# Side-chain changes in a nanobody against a CENP-V/GFA domain protein

The target is a CENP-V/GFA domain-containing protein from Hyphomicrobiales.

Target sequence: MLRGSCHCGAVKFEFRENPEWLTECNCSACRRYGTIWAHGSPRNVTIEKAPDATFTYVWGDKMIAFHTCKTCGNTTHWSDLDEDYDRMAVNTRLVPFEDVKDIPIRHLDGADTGQFLD

Starting nanobody, numbered sequentially along the chain: EVQLVESGGGLVQPGGSLRLSCAASGFTISEYVTSWVRQAPGKGLEWIGRISVKGRTKYNPSLKSLVTISRDNSKNTLYLQMNSLRAEDTATYYCARLSLAAIRSKNELAGLDYWGQGTTVTVSS

The predicted pose of the binder on its target:
Amino acid sequence: MLRGSCHCGAVKFEFRENPEWLTECNCSACRRYGTIWAHGSPRNVTIEKAPDATFTYVWGDKMIAFHTCKTCGNTTHWSDLDEDYDRMAVNTRLVPFEDVKDIPIRHLDGADTGQFLD
Amino acid sequence: EVQLVESGGGLVQPGGSLRLSCAASGFTISEYVTSWVRQAPGKGLEWIGRISVKGRTKYNPSLKSLVTISRDNSKNTLYLQMNSLRAEDTATYYCARLSLAAIRSKNELAGLDYWGQGTTVTVSS
């Protein structure tokens, strides 16, 4: 189980399983956010926030929405905009380092091929 | 360990029908989008279709009338029903799982992280 929050605490999450790996995506949005994703199903992730605590950013093929805390500016998670795809991810930069340090990081070529490089 | 194992391939006469199975282990099949893909001898990969987490299907338009994808969650198994088979349907048939990290695109082959070893279907008289 991974627990994280944005810096100000307005957005908290609980990821109810230990992922086999974390994802660092090199696409133009993800590299600028500096995020390291744990991908999962919404059924296994709880996001605790006020309804208006985040703003969203939708880019590219408009498949997902990135959420960023309005108060402290941390990007916390993304959610899938397509109801047929039941996916989301949490930003593990917001999880205590000791809880994620031993989880392998795989590198996703989101900028070009859409495939993992490793 | 994530595994996908296809079965049910073999020799079938033109006009015949066949149902392929894909047994999943190491993950819950209903928590992922899964696809069927085929490769004819000497040809590239051809996406057949997918079934979403919620059970909705989408098919390659050129194959839509010939195939049906279904899933039995209690058996953790994906199925491909094929009807009215033709010699051009001779191929190795794979099931594959869409990574939760996949970037979605119009290329339905992108982001498939685990593949089975395939089962061969030969359509011949």

All structures and binding changes here are computed predictions, not measurements.

## 1. L100R/S105R

L100R/S105R in the binder is expected to raise affinity for the target. In CDR3, R100 keeps leucine's packing against target G40 and R87 and adds a salt bridge to D86, despite the nearby positive R43. S105 only grazes target D61, whereas R105 hydrogen-bonds to the D112 backbone. Either arginine could supply the gain, and this mutant becomes the current lead.

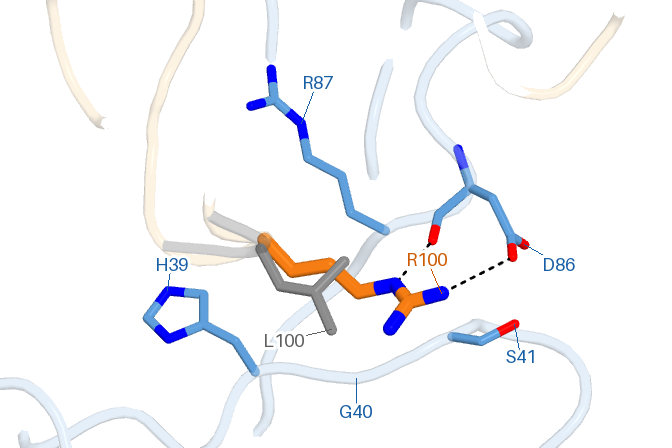
L100R beside target G40, D86 and R87, with the old side chain gray, the new one orange and target residues blue. Only one of the repeated predictions is pictured each time, with dashes for its possible hydrogen bonds; the discussion ignores those that don't recur across predictions.

## 2. S52I/R104K

S52I/R104K yields a binder predicted to match the current lead. In CDR2, I52 keeps serine's contact with target D84 and adds Y85, while CDR3 position 104 trades target M63 for W59. The changes may be neutral or may cancel out, and neither is kept.

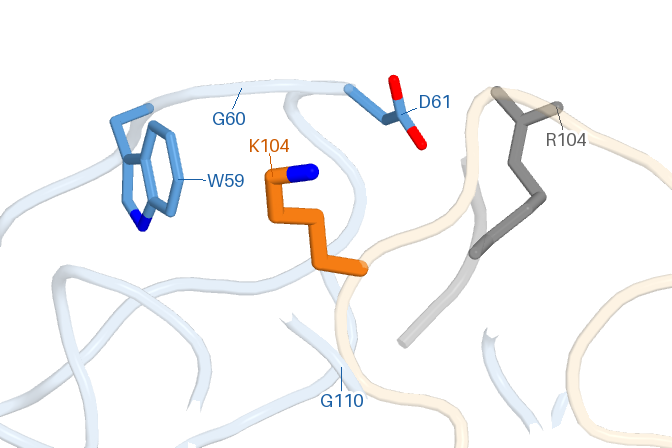
R104K near target W59, G60 and D61, with the old binder laid onto the new pose.

## 3. R100I/I103N

After R100I/I103N, the binder is predicted to bind more loosely. It cannot be placed reliably on the target, so its contacts are unknown. Isoleucine cannot replace R100's salt bridge to target D86, and polar asparagine probably suits target I64 less than I103 does. The lead stands.

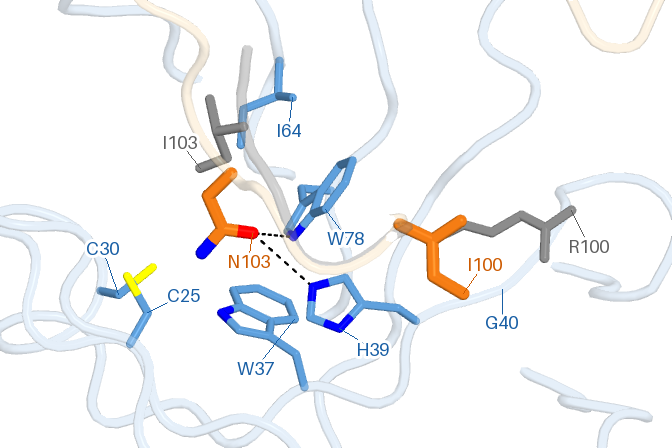
R100I/I103N with target H39, G40, I64 and W78.

## 4. K54R/A102G

For K54R/A102G, predicted binding is higher. Binder K54 pairs with target E83, and arginine's broader charged group engages D84 as well. G102 keeps alanine's backbone hydrogen bond to target R87. The pose shifts, bringing binder I103 against target L108 and separating binder E31 from target R43. Added charge pairing or a more flexible CDR3 could be responsible; both changes carry forward.

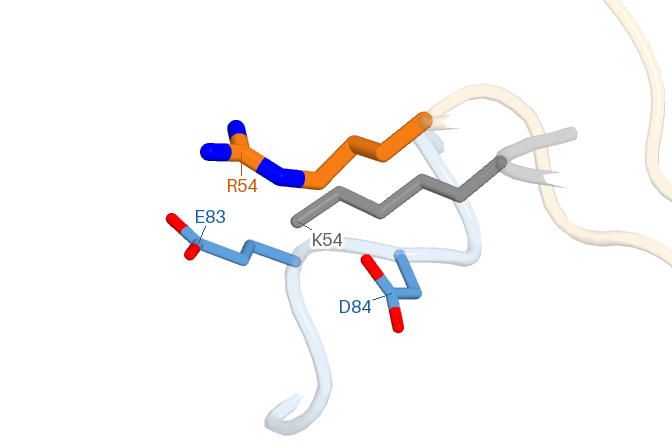
K54R beside target E83 and D84.

## 5. V53I/I103P

V53I/I103P is expected to lower affinity. I53 still rests on target D86 but loses valine's backbone hydrogen bond with D84. P103 keeps isoleucine's contact with target L108 while giving up G110, and its ring may also constrain CDR3. Neither change is kept.

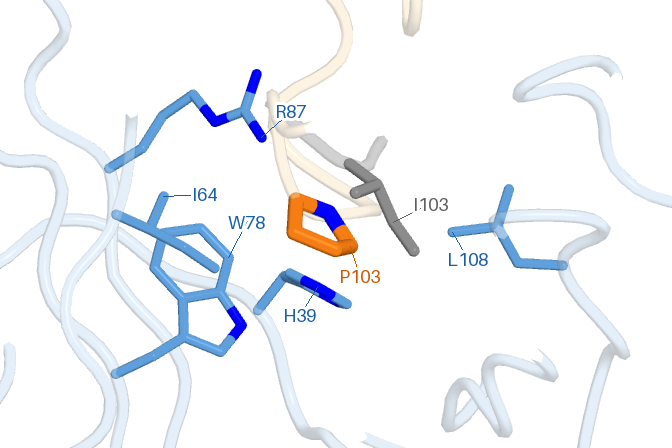
I103P near target I64, W78 and L108, with the old binder laid onto the new pose.

## 6. E31D/R100M

Applied to the current lead, E31D/R100M yields a looser binder in the model. In CDR1, D31 forms a salt bridge with target R43, which E31 hardly reaches. M100 still lies against target G40 and R87 but loses arginine's bonds to D86 and contact with S41. That loss plausibly outweighs the new pairing, and the lead stays.

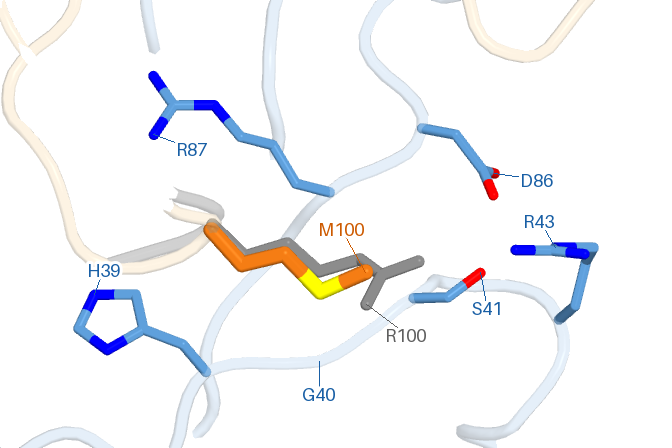
R100M among target G40, S41, D86 and R87.

## 7. R54Y/G102Q

After R54Y/G102Q, the binder is expected to hold the target more loosely. Y54 touches target E83 and D84 without arginine's salt bridges. Q102 keeps the backbone bond to target R87, but the pose shifts and binder R100 abandons target D86 for E17. Disrupted pairing along this acidic stretch is a reasonable explanation. The mutant is dropped.

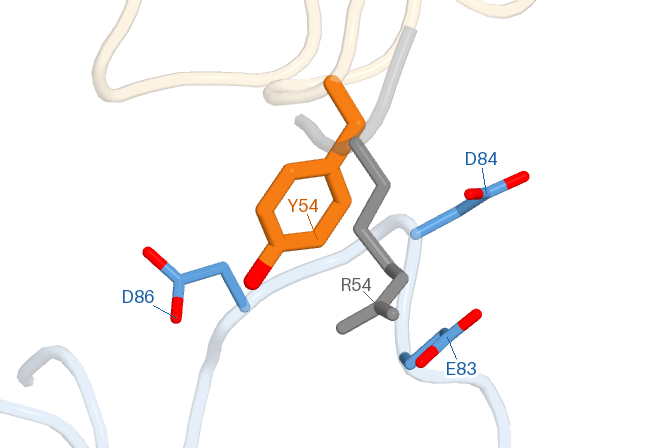
R54Y beside target E83, D84 and D86.

## 8. R105I/E108S

For R105I/E108S, computed binding is lower. I105 settles against target M63 and Y85, forfeiting arginine's hydrogen bonds to the G110 and D112 backbones. Binder position 108 goes from brushing target Y85 to no lasting contact. In the shifted pose, binder R104 also loses its salt bridge to target D80. New contacts apparently fail to compensate, so the lead remains.

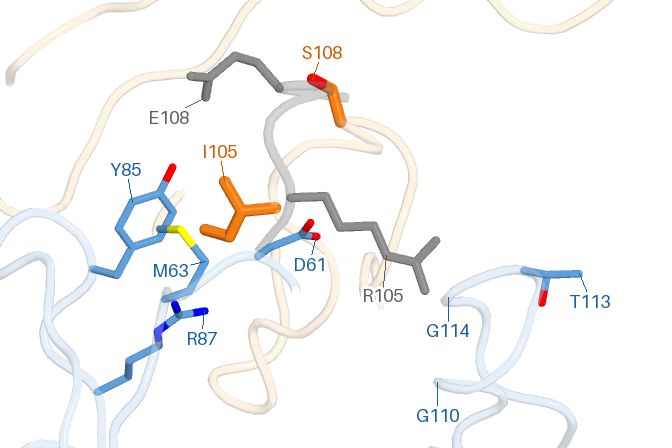
R105I/E108S with target M63, Y85 and G110.

## 9. V33H/V53K

V33H/V53K is expected to lower affinity sharply. In the current lead, binder V33 sits against target Y85, and binder V53 against target D86. The mutant has no dependable pose, so contacts cannot explain the drop, though crowding by larger polar side chains is possible. Both changes are discarded.

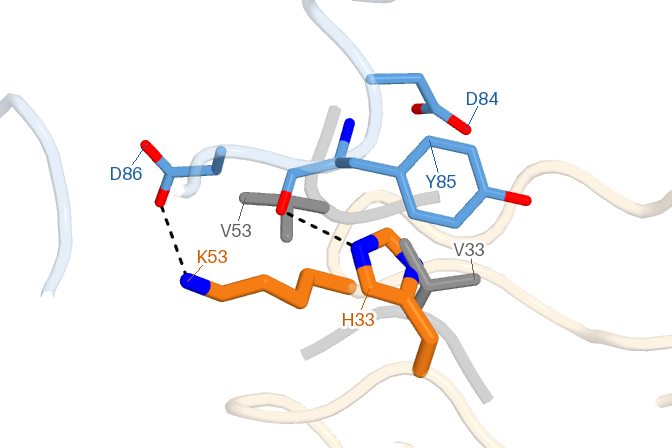
V33H/V53K near target D84, Y85 and D86.

## 10. R54K/R105S

R54K/R105S yields a binder predicted to be looser. K54 stays in touch with target D84 but lacks arginine's salt bridges. S105 merely skims target D61 and M63, losing the bonds to the G110 and D112 backbones. Either reversion could be costly, and neither is kept.

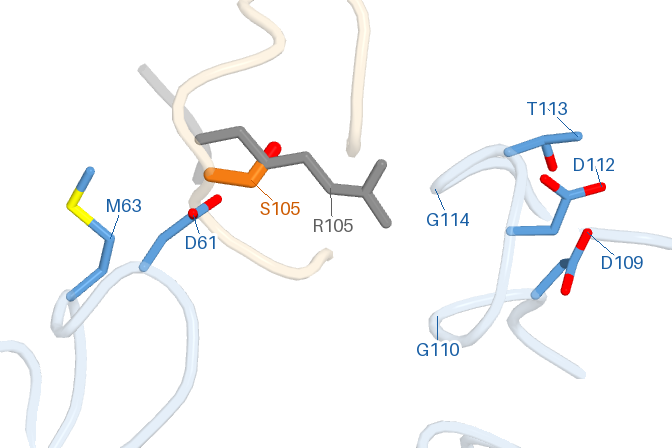
R105S with target D61, M63, G110 and D112.

## 11. R54K/R104V

After R54K/R104V, the binder is predicted to bind tighter. R104 pairs with target D80 but sits close to positive R87. In a shifted pose, V104 instead nestles against target C27, W59, I64 and F66, and its backbone bonds to that of D61.

Valine's compact, nonpolar side chain suits this hydrophobic patch. Since K54 loses the salt bridges to target E83 and D84 and makes no lasting contact, valine is the likelier source of the gain, though it is not tested alone. This mutant becomes the current lead.

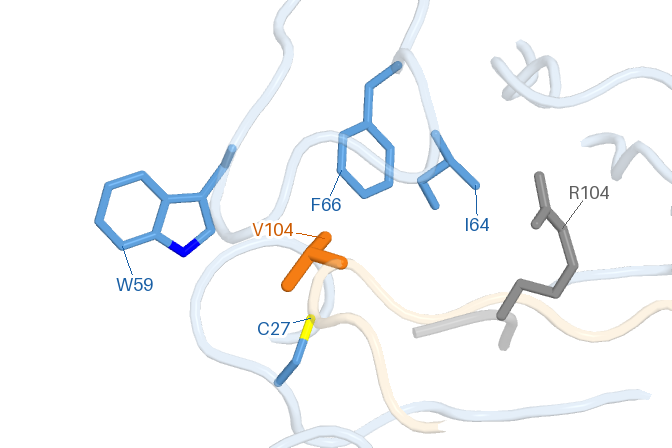
R104V with target C27, W59, I64 and F66, with the old binder laid onto the new pose.

## 12. R50Y/R56Q

For R50Y/R56Q, predicted binding is far lower. Both CDR2 arginines form salt bridges with target D84, whereas Y50 only grazes target Y85 and Q56 scarcely reaches target D84. Binder I103 also leaves target L108. Positive charge facing the aspartate appears important, though the arginines' roles cannot be separated. The lead is unchanged.

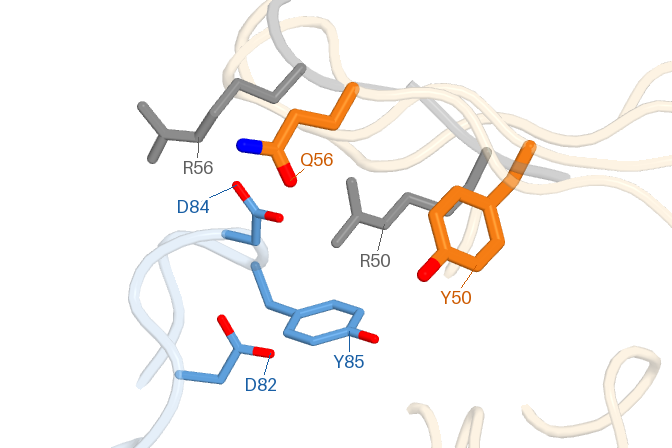
R50Y/R56Q beside target D82, D84 and Y85.

## 13. R105Y/Y114M

R105Y/Y114M is expected to reduce affinity greatly. In the current lead, binder R105 lightly touches target D61 and M63, and binder Y114 brushes target E20 and W21. These faint CDR3 contacts do not explain so large a loss, and the mutant's placement is too uncertain to interpret. It is set aside.

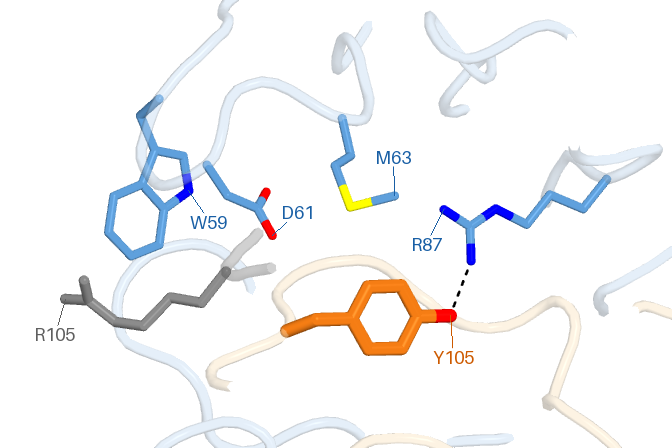
R105Y near target W59, D61 and M63.

## 14. A101S/V104R

A101S/V104R yields a looser binder in the model. S101 keeps alanine's contact with target H39 but loses the backbone bond to R87. The pose shifts, and R104 leaves the hydrophobic patch to pair with target D80, again near positive R87. This supports a preference for valine at 104, although serine may share the blame. The lead holds.

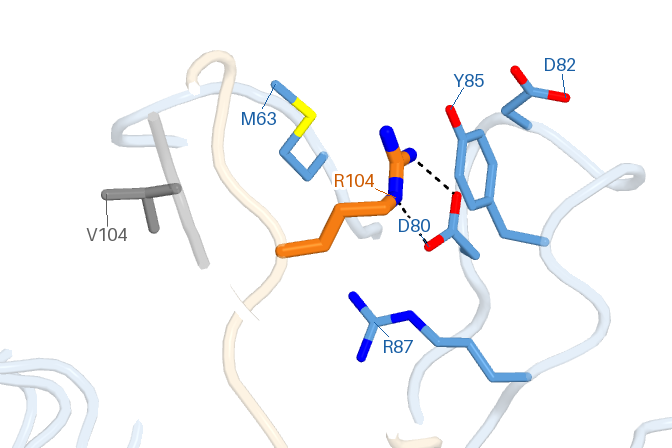
V104R near target M63, D80, Y85 and R87, with the old binder laid onto the new pose.

## 15. V33A/V53R

After V33A/V53R, the binder is expected to bind tighter. V53 hardly reaches target D86, whereas R53 lies against it and forms a salt bridge, despite nearby target R43. A33 gives up valine's contact with target Y85. Elsewhere, binder E31 pairs with target R43, and binder Y114 hydrogen-bonds to target W21. The polar gains plausibly outweigh the lost packing, and both changes are kept.

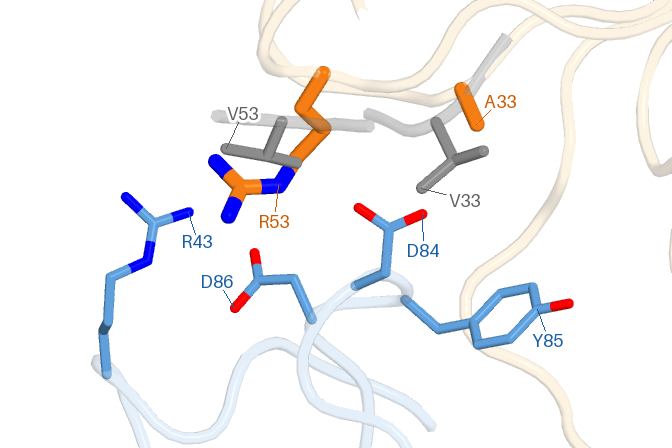
V33A/V53R with target R43, Y85 and D86.

## The best design

Mutant 15 is the best overall and is predicted to bind far better than the start. It carries V33A/V53R/L100R/A102G/R104V/S105R, with position 54 back to lysine.

Final sequence: EVQLVESGGGLVQPGGSLRLSCAASGFTISEYATSWVRQAPGKGLEWIGRISRKGRTKYNPSLKSLVTISRDNSKNTLYLQMNSLRAEDTATYYCARLSRAGIVRKNELAGLDYWGQGTTVTVSS

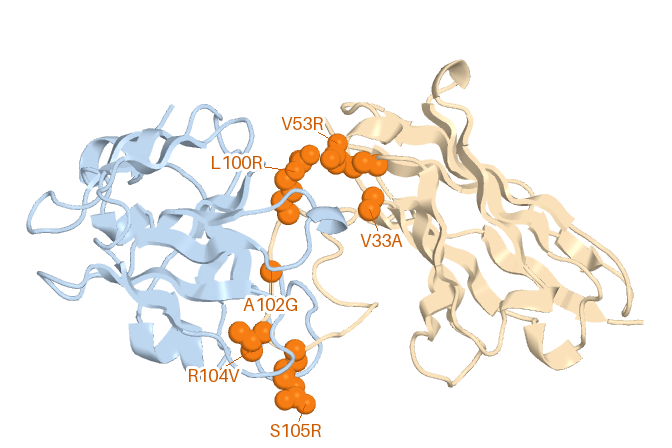
The final complex, with the target pale blue, the binder pale orange and side chains that differ from the start as orange spheres.

## What this target wants

The predictions favor arginines facing the target's acidic stretch: binder R53 and R100 at target D86, and the binder's R50/R56 pair near target D84. Arginine at binder 54 appears dispensable alongside V104.

In CDR3, they favor valine at 104 against target C27, W59, I64 and F66, isoleucine at 103 against target L108, and small residues at 101 and 102, where the backbone can bond to target R87. Arginine is also favored at 105, where it ends up paired with target D61.

Because the changes come in pairs, these preferences are inferences. The predictions argue against removing the charge at binder 100 or 105, or at 50 and 56 together. They also disfavor proline or asparagine at 103 and the combination V33H/V53K, which shows that positive charge at 53 is no guarantee of a gain.